Mutating a minibinder against a Lachnospiraceae beta-galactosidase trimerization domain-containing protein

Target sequence (possibly a single domain of the protein): MLKLPGLLQPLTGVDVTEYSFIAPDEGKVYIDWDGVKVEAAVFNDLLQPLGADAKTVGTYISSYYKGCPGLIENRYGKGKVYYFGGAFTEETAKVFIEVLGIASPYKKIIEAPDECEIAVRSKNGKKYLFVLNYSKKPVTILLQQTLKNLYEDIEETGEIEIEPYGTRVYEIG

Starting binder, 73 residues: NRQLARVKELMGDDLRIFPVDVYEEGGLRFETYLLPFYDESGEQTVIQATFVQPADEPDDYEVPVEDEFRFDN

A model of the two together, with the target as the first chain:
């Protein structure tokens, strides 16, 4: 059965003309996006841009469909929509972040130096912000809001110093 | 889905983590998400991203329960 964009087609500006699963002996397949390789895992959709606002921005670089469209950018309203022709992995996401210059989604809540890793987890309708200093030096983070420190059961805001390899956990929603 | 959990860690919080499309084929479950982002000018960028997992595999991304937050370290 073919995967089709369906009801999302006005948003994506894409028609899926064909698809295949990557064979075990085929190896990894990549899309070339402005000279940057992005892995298209598991399956590969062959795409056709529909209309004047959609354009191919990435093409497959191997397999029998080398050179075929695998990533479409569509202008929709005041924004852009990207349709990716393969399955997403962590490495796929890193390339999207790099190429598109995606800002941290948590900038309005926290500013942290590059030595810190920020993660959010959800459970039972609540969200928790984890901050890990994975450097050998203390670092200072800036809480843009008053947040409940779950480990200490206190509220914190402003500049917070985190010890080397230290962790903080905050409730944020 | 291990890949979905990792991507959520990189690209943002639980953005209404329900997929906009789900189908199953060949023992695999395909879940499609719309991942919204905003640039500094406030212009929206959306990425349509599909994640693949074995069919009937539960969502394995959880936040630890409260007593697990005490971290014995």
């Amino acid at each position: 059965m073919l995967k089709l964009p369906g009801l999302l087609q006005p948003l994506t500006g894409v028609d899926v003309t064909e698809y295949s699963f990557i064979a075990p002996d085929e190896g990894k397949v990549y899309i070339d996006w402005d000279g940057v390789k992005v892995e298209a895992a598991v399956f590969n959709d062959l795409l056709q841009p529909l209309g004047a606002d959609a354009k191919t921005v990435g093409t497959y670089i191997s397999s029998y469909y080398k050179g075929c469209p695998g990533l479409i950018e569509n202008r929709y309203g005041k924004g852009k929509v990207y349709y990716f022709g393969g399955a997403f992995t962590e490495e796929t996401a890193k390339v999207f972040i790099e190429v598109l210059g995606i800002a941290s989604p948590y900038k309005k809540i926290i500013e942290a130096p590059d030595e810190c890793e920020i993660a959010v987890r959800s459970k039972n309708g609540k969200k928790y912000l984890f901050v890990l200093n994975y450097s050998k030096k203390p670092v200072t983070i800036l809480l843009q809001q008053t947040l409940k420190n779950l480990y200490e059961d206190i509220e914190e805001t402003g500049e917070i110093e985190i010890e080397p390899y230290g962790t903080r956990v905050y409730e944020i929603g | 889905n291990r890949q979905l959990a990792r991507v959520k860690e990189l690209m943002g919080d639980d953005l209404r983590i329900f997929p906009v499309d789900v189908y199953e084929e060949g023992g695999l479950r395909f879940e499609t998400y719309l991942l919204p982002f905003y640039d500094e000018s406030g212009e929206q960028t959306v990425i349509q991203a599909t994640f693949v997992q074995p069919a009937d595999e539960p969502d394995d991304y959880e936040v630890p329960v409260e007593d697990e937050f005490r971290f014995d370290n």

The site combines a target strand, a helix and the loops around them. In the starting model, the binder's third strand pairs with the target strand, forming backbone hydrogen bonds from binder Q44, V46 and Q48 to target K80 and Y82. Binder I47, A49 and F51 gather around target F88, and the binder's first helix lies along the target helix bearing E90, A93, K94 and I97.

Every effect below rests on how a structure-predicting model scores the interface, so structures and outcomes alike are computed, not measured. Mutations are always in the binder, and each mutant is built on and compared with the incumbent, the best design up to that point.

1. G12L/I47W. G12, in the loop after the first helix, only grazes target P105 and Y106, while I47 in the third strand nestles against target F88, F96 and L100. The mutant scores far below the incumbent. The model cannot place it on the target with confidence, so there are no new contacts to interpret. Tryptophan may be too bulky for the hydrophobic recess that isoleucine occupies, though the loss of a flexible glycine could also contribute.

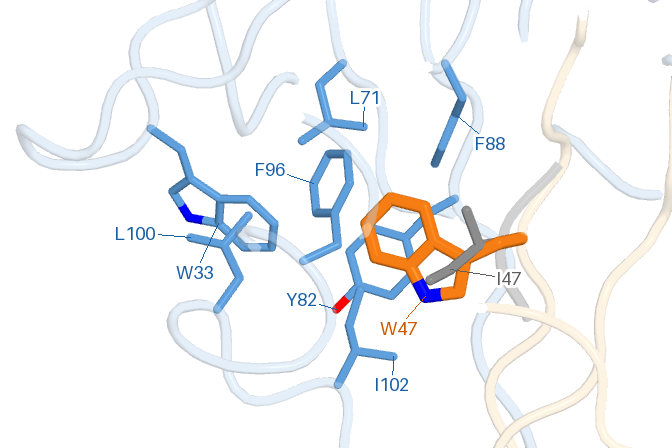
I47W among target residues including Y82, F88, F96 and L100, with the old side chain gray, the new one orange and the target's residues blue. Dashes in these pictures mark polar contacts in a single prediction; some don't hold up in repeat predictions, and the text doesn't count them.

2. F71Y. F71 sits in a loop near the binder's C-terminus and has no consistent partner on the target. The calculation rates the mutant about level with the incumbent. The binder settles somewhat differently, but Y71 finds no lasting contact either, so the added hydroxyl seems to have nothing to offer.

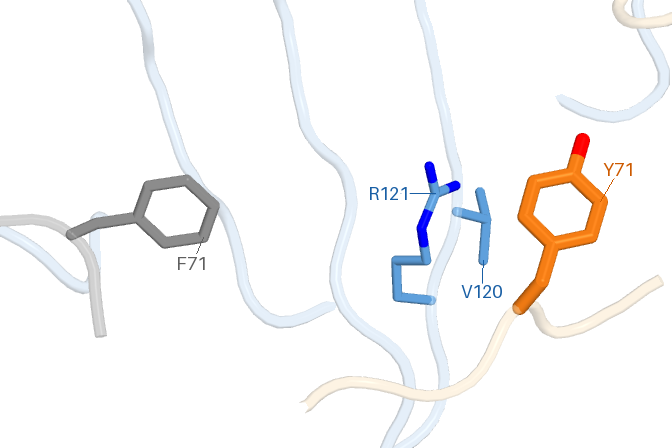
F71Y with target V120 and R121, the old binder laid onto the new pose.

3. Q3N/G12I. Q3, in the first helix, leans on target T89 and hydrogen-bonds to the backbone of E90; G12 is at the fringe by target P105 and Y106. Predicted binding is essentially unchanged. N3 still hydrogen-bonds to target E90, I12 remains peripheral, and binder V7, L10 and M11 pick up contacts with target T89, A93 and F88, respectively. Since position 12 accepts a large aliphatic residue here, suspicion for the first mutant shifts toward I47W, although that mutation is never tested alone.

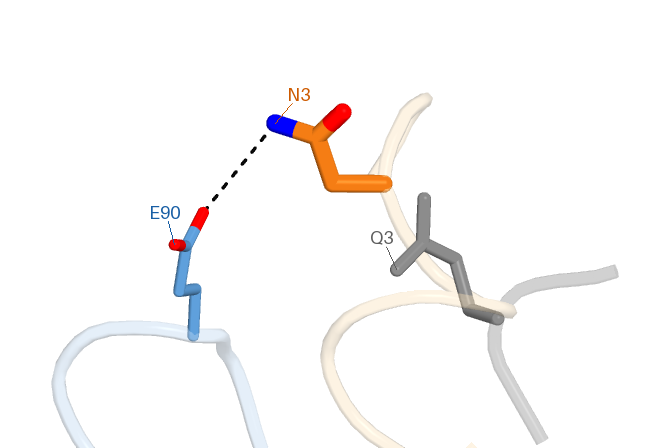
Q3N beside target E90, with the old binder superposed on the new pose.

4. V7L. V7 is on the face of the first helix that meets the target, resting against target A93. This mutation is predicted to boost binding. The binder repositions, and both L7 and binder L10 now reach target I97. Leucine extends farther than valine and generally suits a helix better, so a closer hydrophobic fit between the two helices is a plausible explanation. V7L becomes the incumbent.

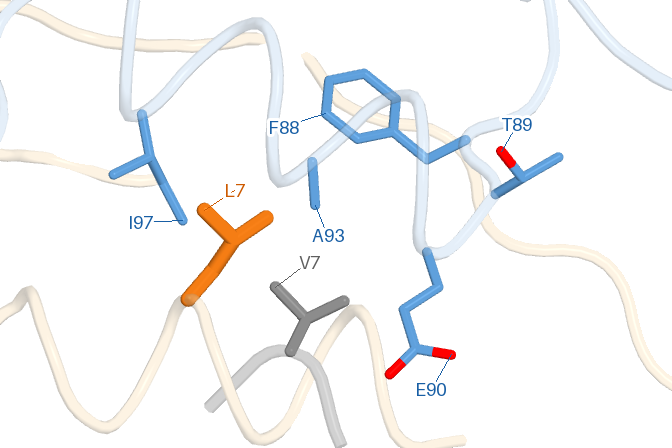
V7L with target F88, T89, E90, A93 and I97.

5. L10T/E25L. Helix residue L10 now lies against target I97, and E25 in the first strand brushes target F21. The pair is predicted to impair binding. L25 does make fuller contact with target F21, and binder F71 gains target L11, but T10 only skims target P105 and Y106. Binder F30 also loses target V42, and binder Q48 loses a hydrogen bond to the backbone of target F84. A short, polar, beta-branched threonine probably serves the helix less well than leucine, but the two mutations cannot be separated.

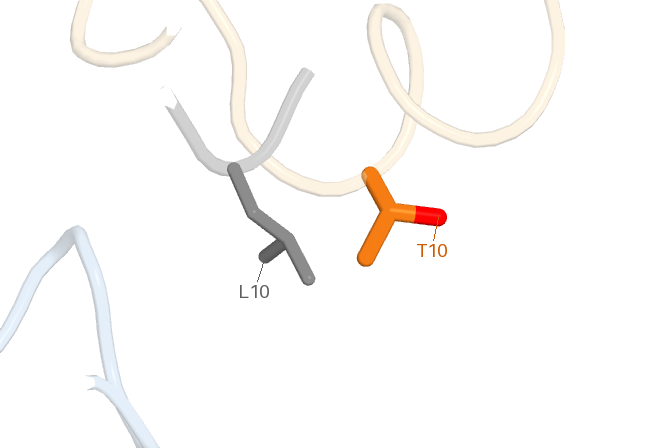
L10T, with the old binder laid onto the new pose and no target residue near enough to draw.

6. T32S/E40R. T32 in the second strand touches target L4, while E40, in the loop leading to the third strand, has no regular contact. By the score, this mutant is superior. S32 makes only glancing contact with target M1 and L2, but R40 engages the end of the target helix. It hydrogen-bonds to the backbone of target E98 and V99, forms a main-chain bond with L100, lies against L100 and G101, and bonds to K107 through backbone as well. As the binder shifts, its Y38 gains a main-chain bond with target A103, its D39 meets target L100 and its F30 meets target M1. Losses include binder L10's contact with target I97 and binder D13's salt bridge to target K127.

The exposed carbonyls at a helix's C-terminal end tend to suit a hydrogen-bond donor better than a glutamate, which may explain the gain, though T32S could share the credit. Both mutations carry forward, making V7L/T32S/E40R the incumbent.

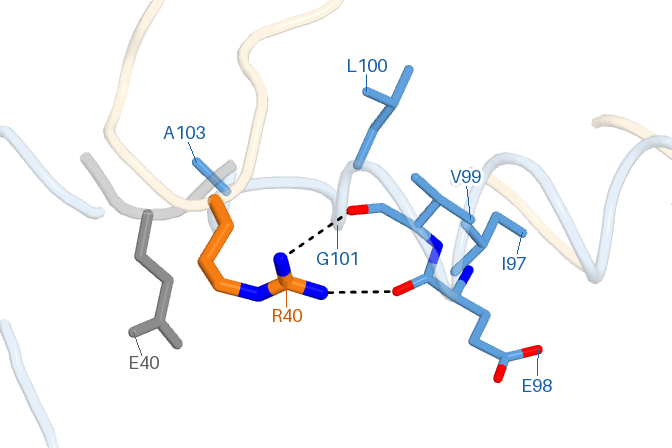
E40R with target I97, E98, V99, L100, G101 and A103, the old binder overlaid on the new pose.

7. R40L/F51E. R40 holds the contacts just described around target E98 to G101, and F51 in the third strand lies against target F88. The calculation strongly disfavors the mutant, and no reliable bound arrangement emerges. Leucine cannot donate side-chain hydrogen bonds at the helix end, and glutamate brings a negative charge next to a nonpolar ring. Either change, or the combination, could be responsible.

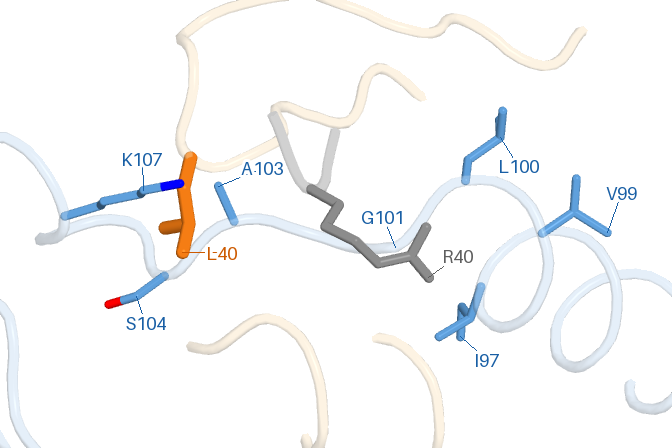
R40L near target V99, L100, G101 and K107, with the mutant laid onto the earlier design's pose.

8. Q48F. Q48, in the third strand, touches target L2 and Y83 and shares a backbone hydrogen bond with Y82. The score hardly moves. F48 preserves that bond and the Y83 contact while reaching target L4 and L8, but binder Y23 and T50 lose their hydrogen bonds to the backbone of target M1. The added hydrophobic contact may be offset by a looser hold on the target's N-terminus.

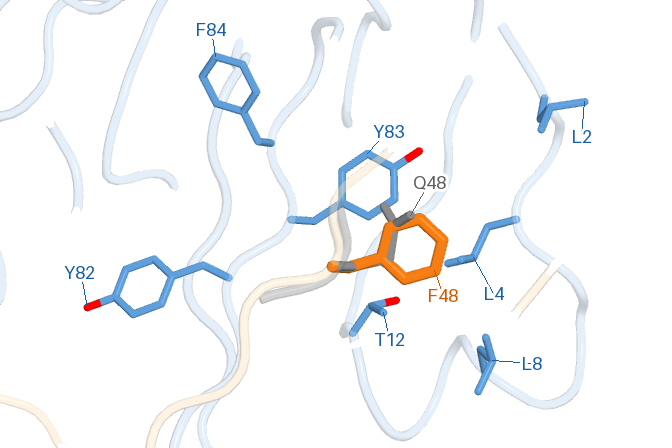
Q48F with target L2, L4, L8, T12 and Y82 to F84.

9. Q48I. The same glutamine, with its contacts to target L2, Y82 and Y83, now becomes a branched aliphatic residue. The mutant is neither favored nor disfavored. I48 touches target T12, V81 and Y83 and keeps the backbone bond to Y82, while binder V46 loses target V81. This looks like a redistribution of contacts around an intact strand pairing.

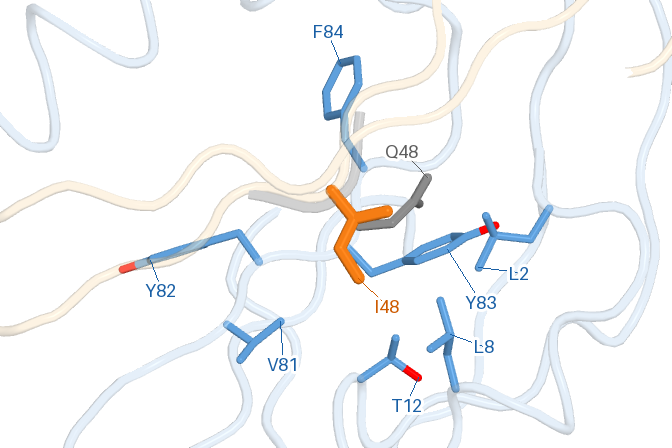
Q48I with target L2, L8, T12 and V81 to F84.

10. F51M/F71L. F51 rests on target F88, and in this incumbent F71 lies against target Y76 and G79. The result is close to a tie by the score. M51 has only a light touch on target F88, though binder L35 gains contact with that ring, and L71 retains target Y76. Neither aromatic side chain appears essential when another hydrophobic residue stands in.

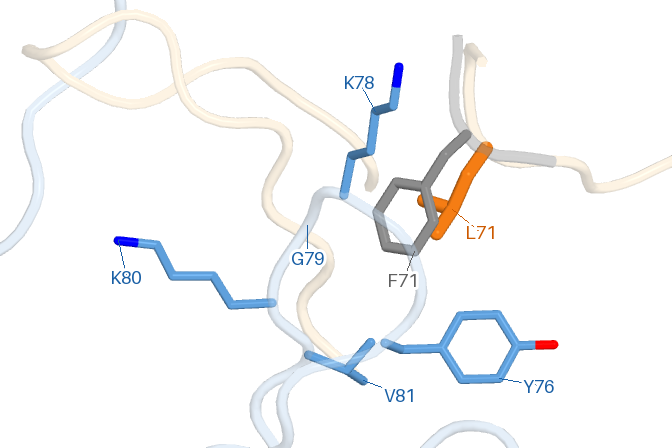
F71L with target Y76, K78, G79, K80 and V81.

11. F18Y/Q48F. F18 in the first strand has no steady partner, while Q48 contacts target L2, Y82 and Y83. No real change in binding is predicted. Y18 stays unengaged, and F48 meets target L4, L8, T12 and Y83 with its backbone bond to Y82 intact. Binder E25 gains a hydrogen bond to target Y19, and binder T50 loses its bond to target M1. This agrees with Q48F alone, suggesting that F18Y contributes little.

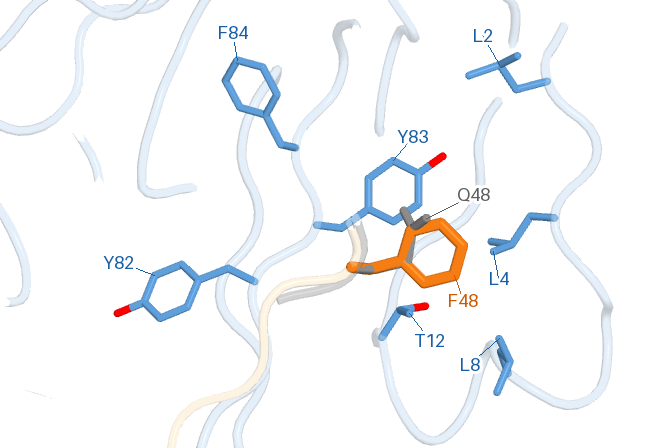
Q48F in the double mutant, with target L2, L4, L8, T12 and Y82 to F84.

12. M11F/D21Q. M11, at the end of the first helix, sits against target I97 and I102; D21 in the first strand hydrogen-bonds to the backbone of target K3. The mutant scores about the same as the incumbent. F11 covers the same isoleucines, whereas Q21 scarcely reaches target K3. The hydrophobic patch seems to accept a ring as readily as methionine, and the D21 bond looks dispensable unless the two effects cancel.

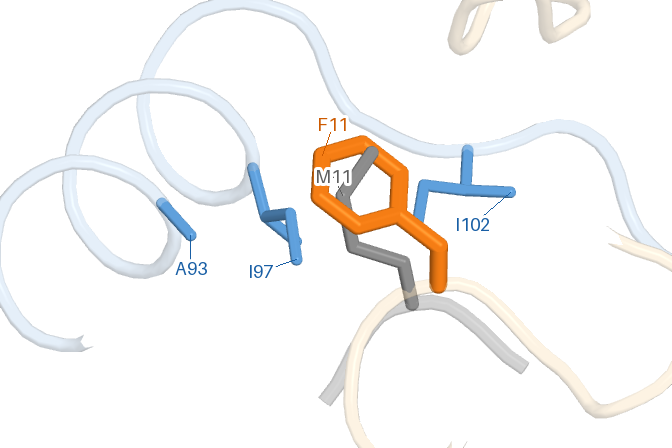
M11F with target A93, I97 and I102.

13. F51N. A small amide replaces the ring that contacts target F88. The calculation is largely indifferent. N51 is only just in contact with target F88, but binder L7 now meets it, and binder Y23 and E25 gain contacts with target M1 and F21. Neighbors may be compensating. Losing this phenylalanine is therefore unlikely, on its own, to explain the R40L/F51E result.

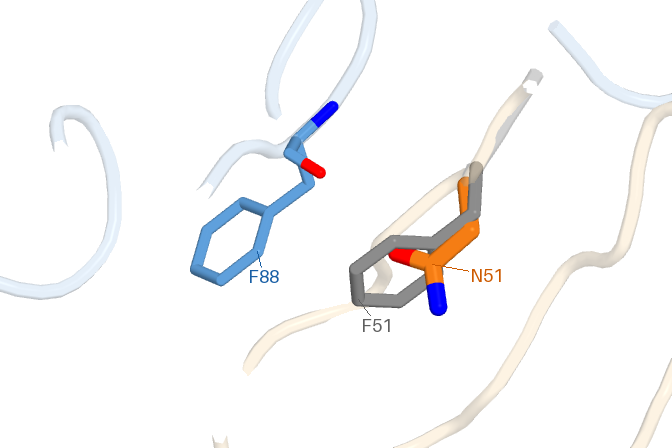
F51N beside target F88.

14. R40Q. This substitutes a neutral side chain for the arginine that bonds to target E98, V99, L100 and K107. Predicted binding holds roughly steady. Q40 keeps the main-chain bond with target L100 and the contact with L100 and G101, but the bonds to E98, V99 and K107 disappear. So arginine's charge and extra bonds seem unnecessary, and the earlier gain may owe more to removing glutamate, seating the loop or T32S. It also leaves open why R40L/F51E fares so poorly, with the nonpolar leucine and the charged glutamate both still candidates.

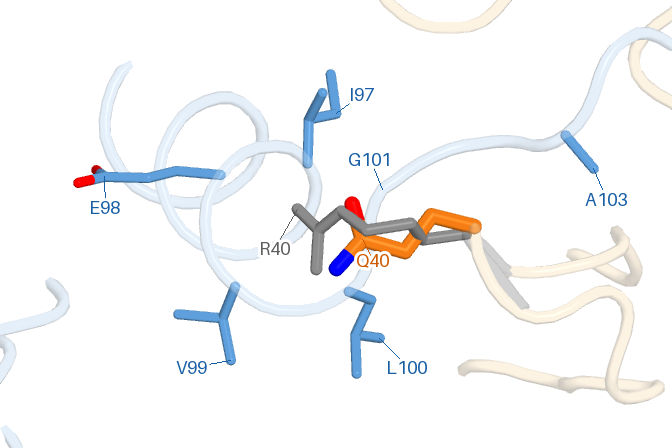
R40Q with target I97, E98, V99, L100, G101 and A103.

15. F37Y/D72T. F37 in the second strand lies against target L100 and I102, and D72 near the C-terminus lightly touches target K78. The score barely distinguishes mutant from incumbent. Y37 keeps target I102 and adds a hydrogen bond to the backbone of G101, but it gives up L100, and binder M11 loses target I102. T72 stays marginal. The new polar bond may simply balance the lost hydrophobic contact.

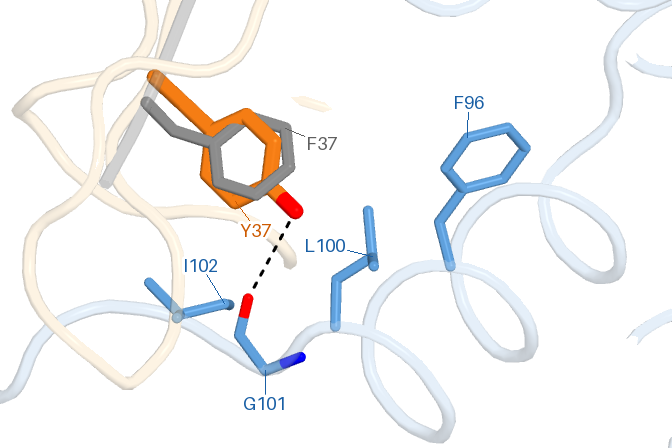
F37Y with target F96, L100, G101 and I102.

16. Q48H. Histidine takes the place of the glutamine next to target L2, Y82 and Y83. The mutant comes out on a par with the incumbent. H48 has backbone bonds to target Y82 and F84 and rests against Y83, and binder E25 gains a bond to target Y19. Meanwhile binder Y23, F30 and T50 lose contacts with target M1 or K3. Glutamine, phenylalanine, isoleucine and histidine all score alike here, presumably because each preserves the strand pairing.

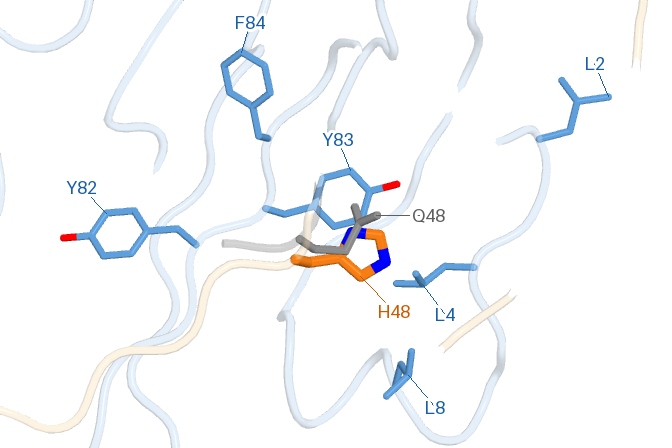
Q48H with target L2, L4, L8 and Y82 to F84.

The best design overall is V7L/T32S/E40R, which scores far above the starting binder and has a confidently predicted interface.

Final sequence: NRQLARLKELMGDDLRIFPVDVYEEGGLRFESYLLPFYDRSGEQTVIQATFVQPADEPDDYEVPVEDEFRFDN

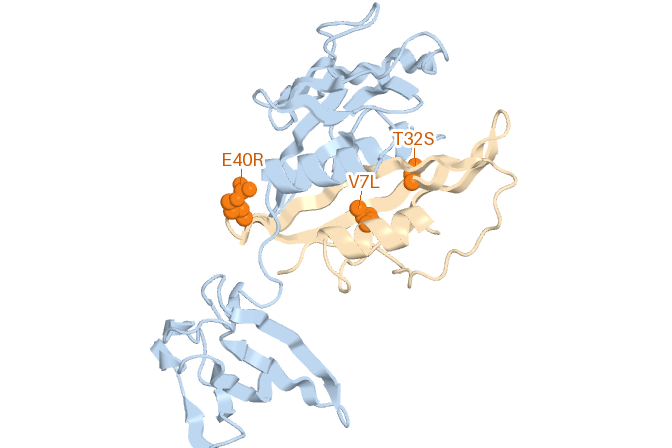
The whole final complex, with the target pale blue, the binder pale orange and the side chains that differ from the start as orange spheres.

What the predictions favor for this target is a paired strand with hydrophobic support. Binder positions 44, 46 and 48 supply backbone bonds to target K80 and Y82, and position 50 does the same for F88, with wide latitude in the side chain at 48. Binder I47 and A49 cover target F88, and I47 also reaches F96. Hydrophobic residues at 11 and 37 cover target I102 and the nearby I97 and L100, while acidic D39 and E43 form salt bridges with target K80 and, for E43, R75. Several of these positions are never varied, so their roles are inferred from the models alone.

In the first helix, the calculation prefers leucine to valine at 7, although L7's contact with target I97 does not persist in the final model. At 40 it favors a long polar residue, arginine or glutamine, seated against target L100 and G101, in a design that also carries S32. Position 51 accepts phenylalanine, methionine or asparagine, and the substitutions tried at 18, 71 and 72 make little difference. The changes to avoid are tryptophan at 47, threonine at 10, leucine at 40 and glutamate at 51, bearing in mind that each is disfavored only as part of a double mutant.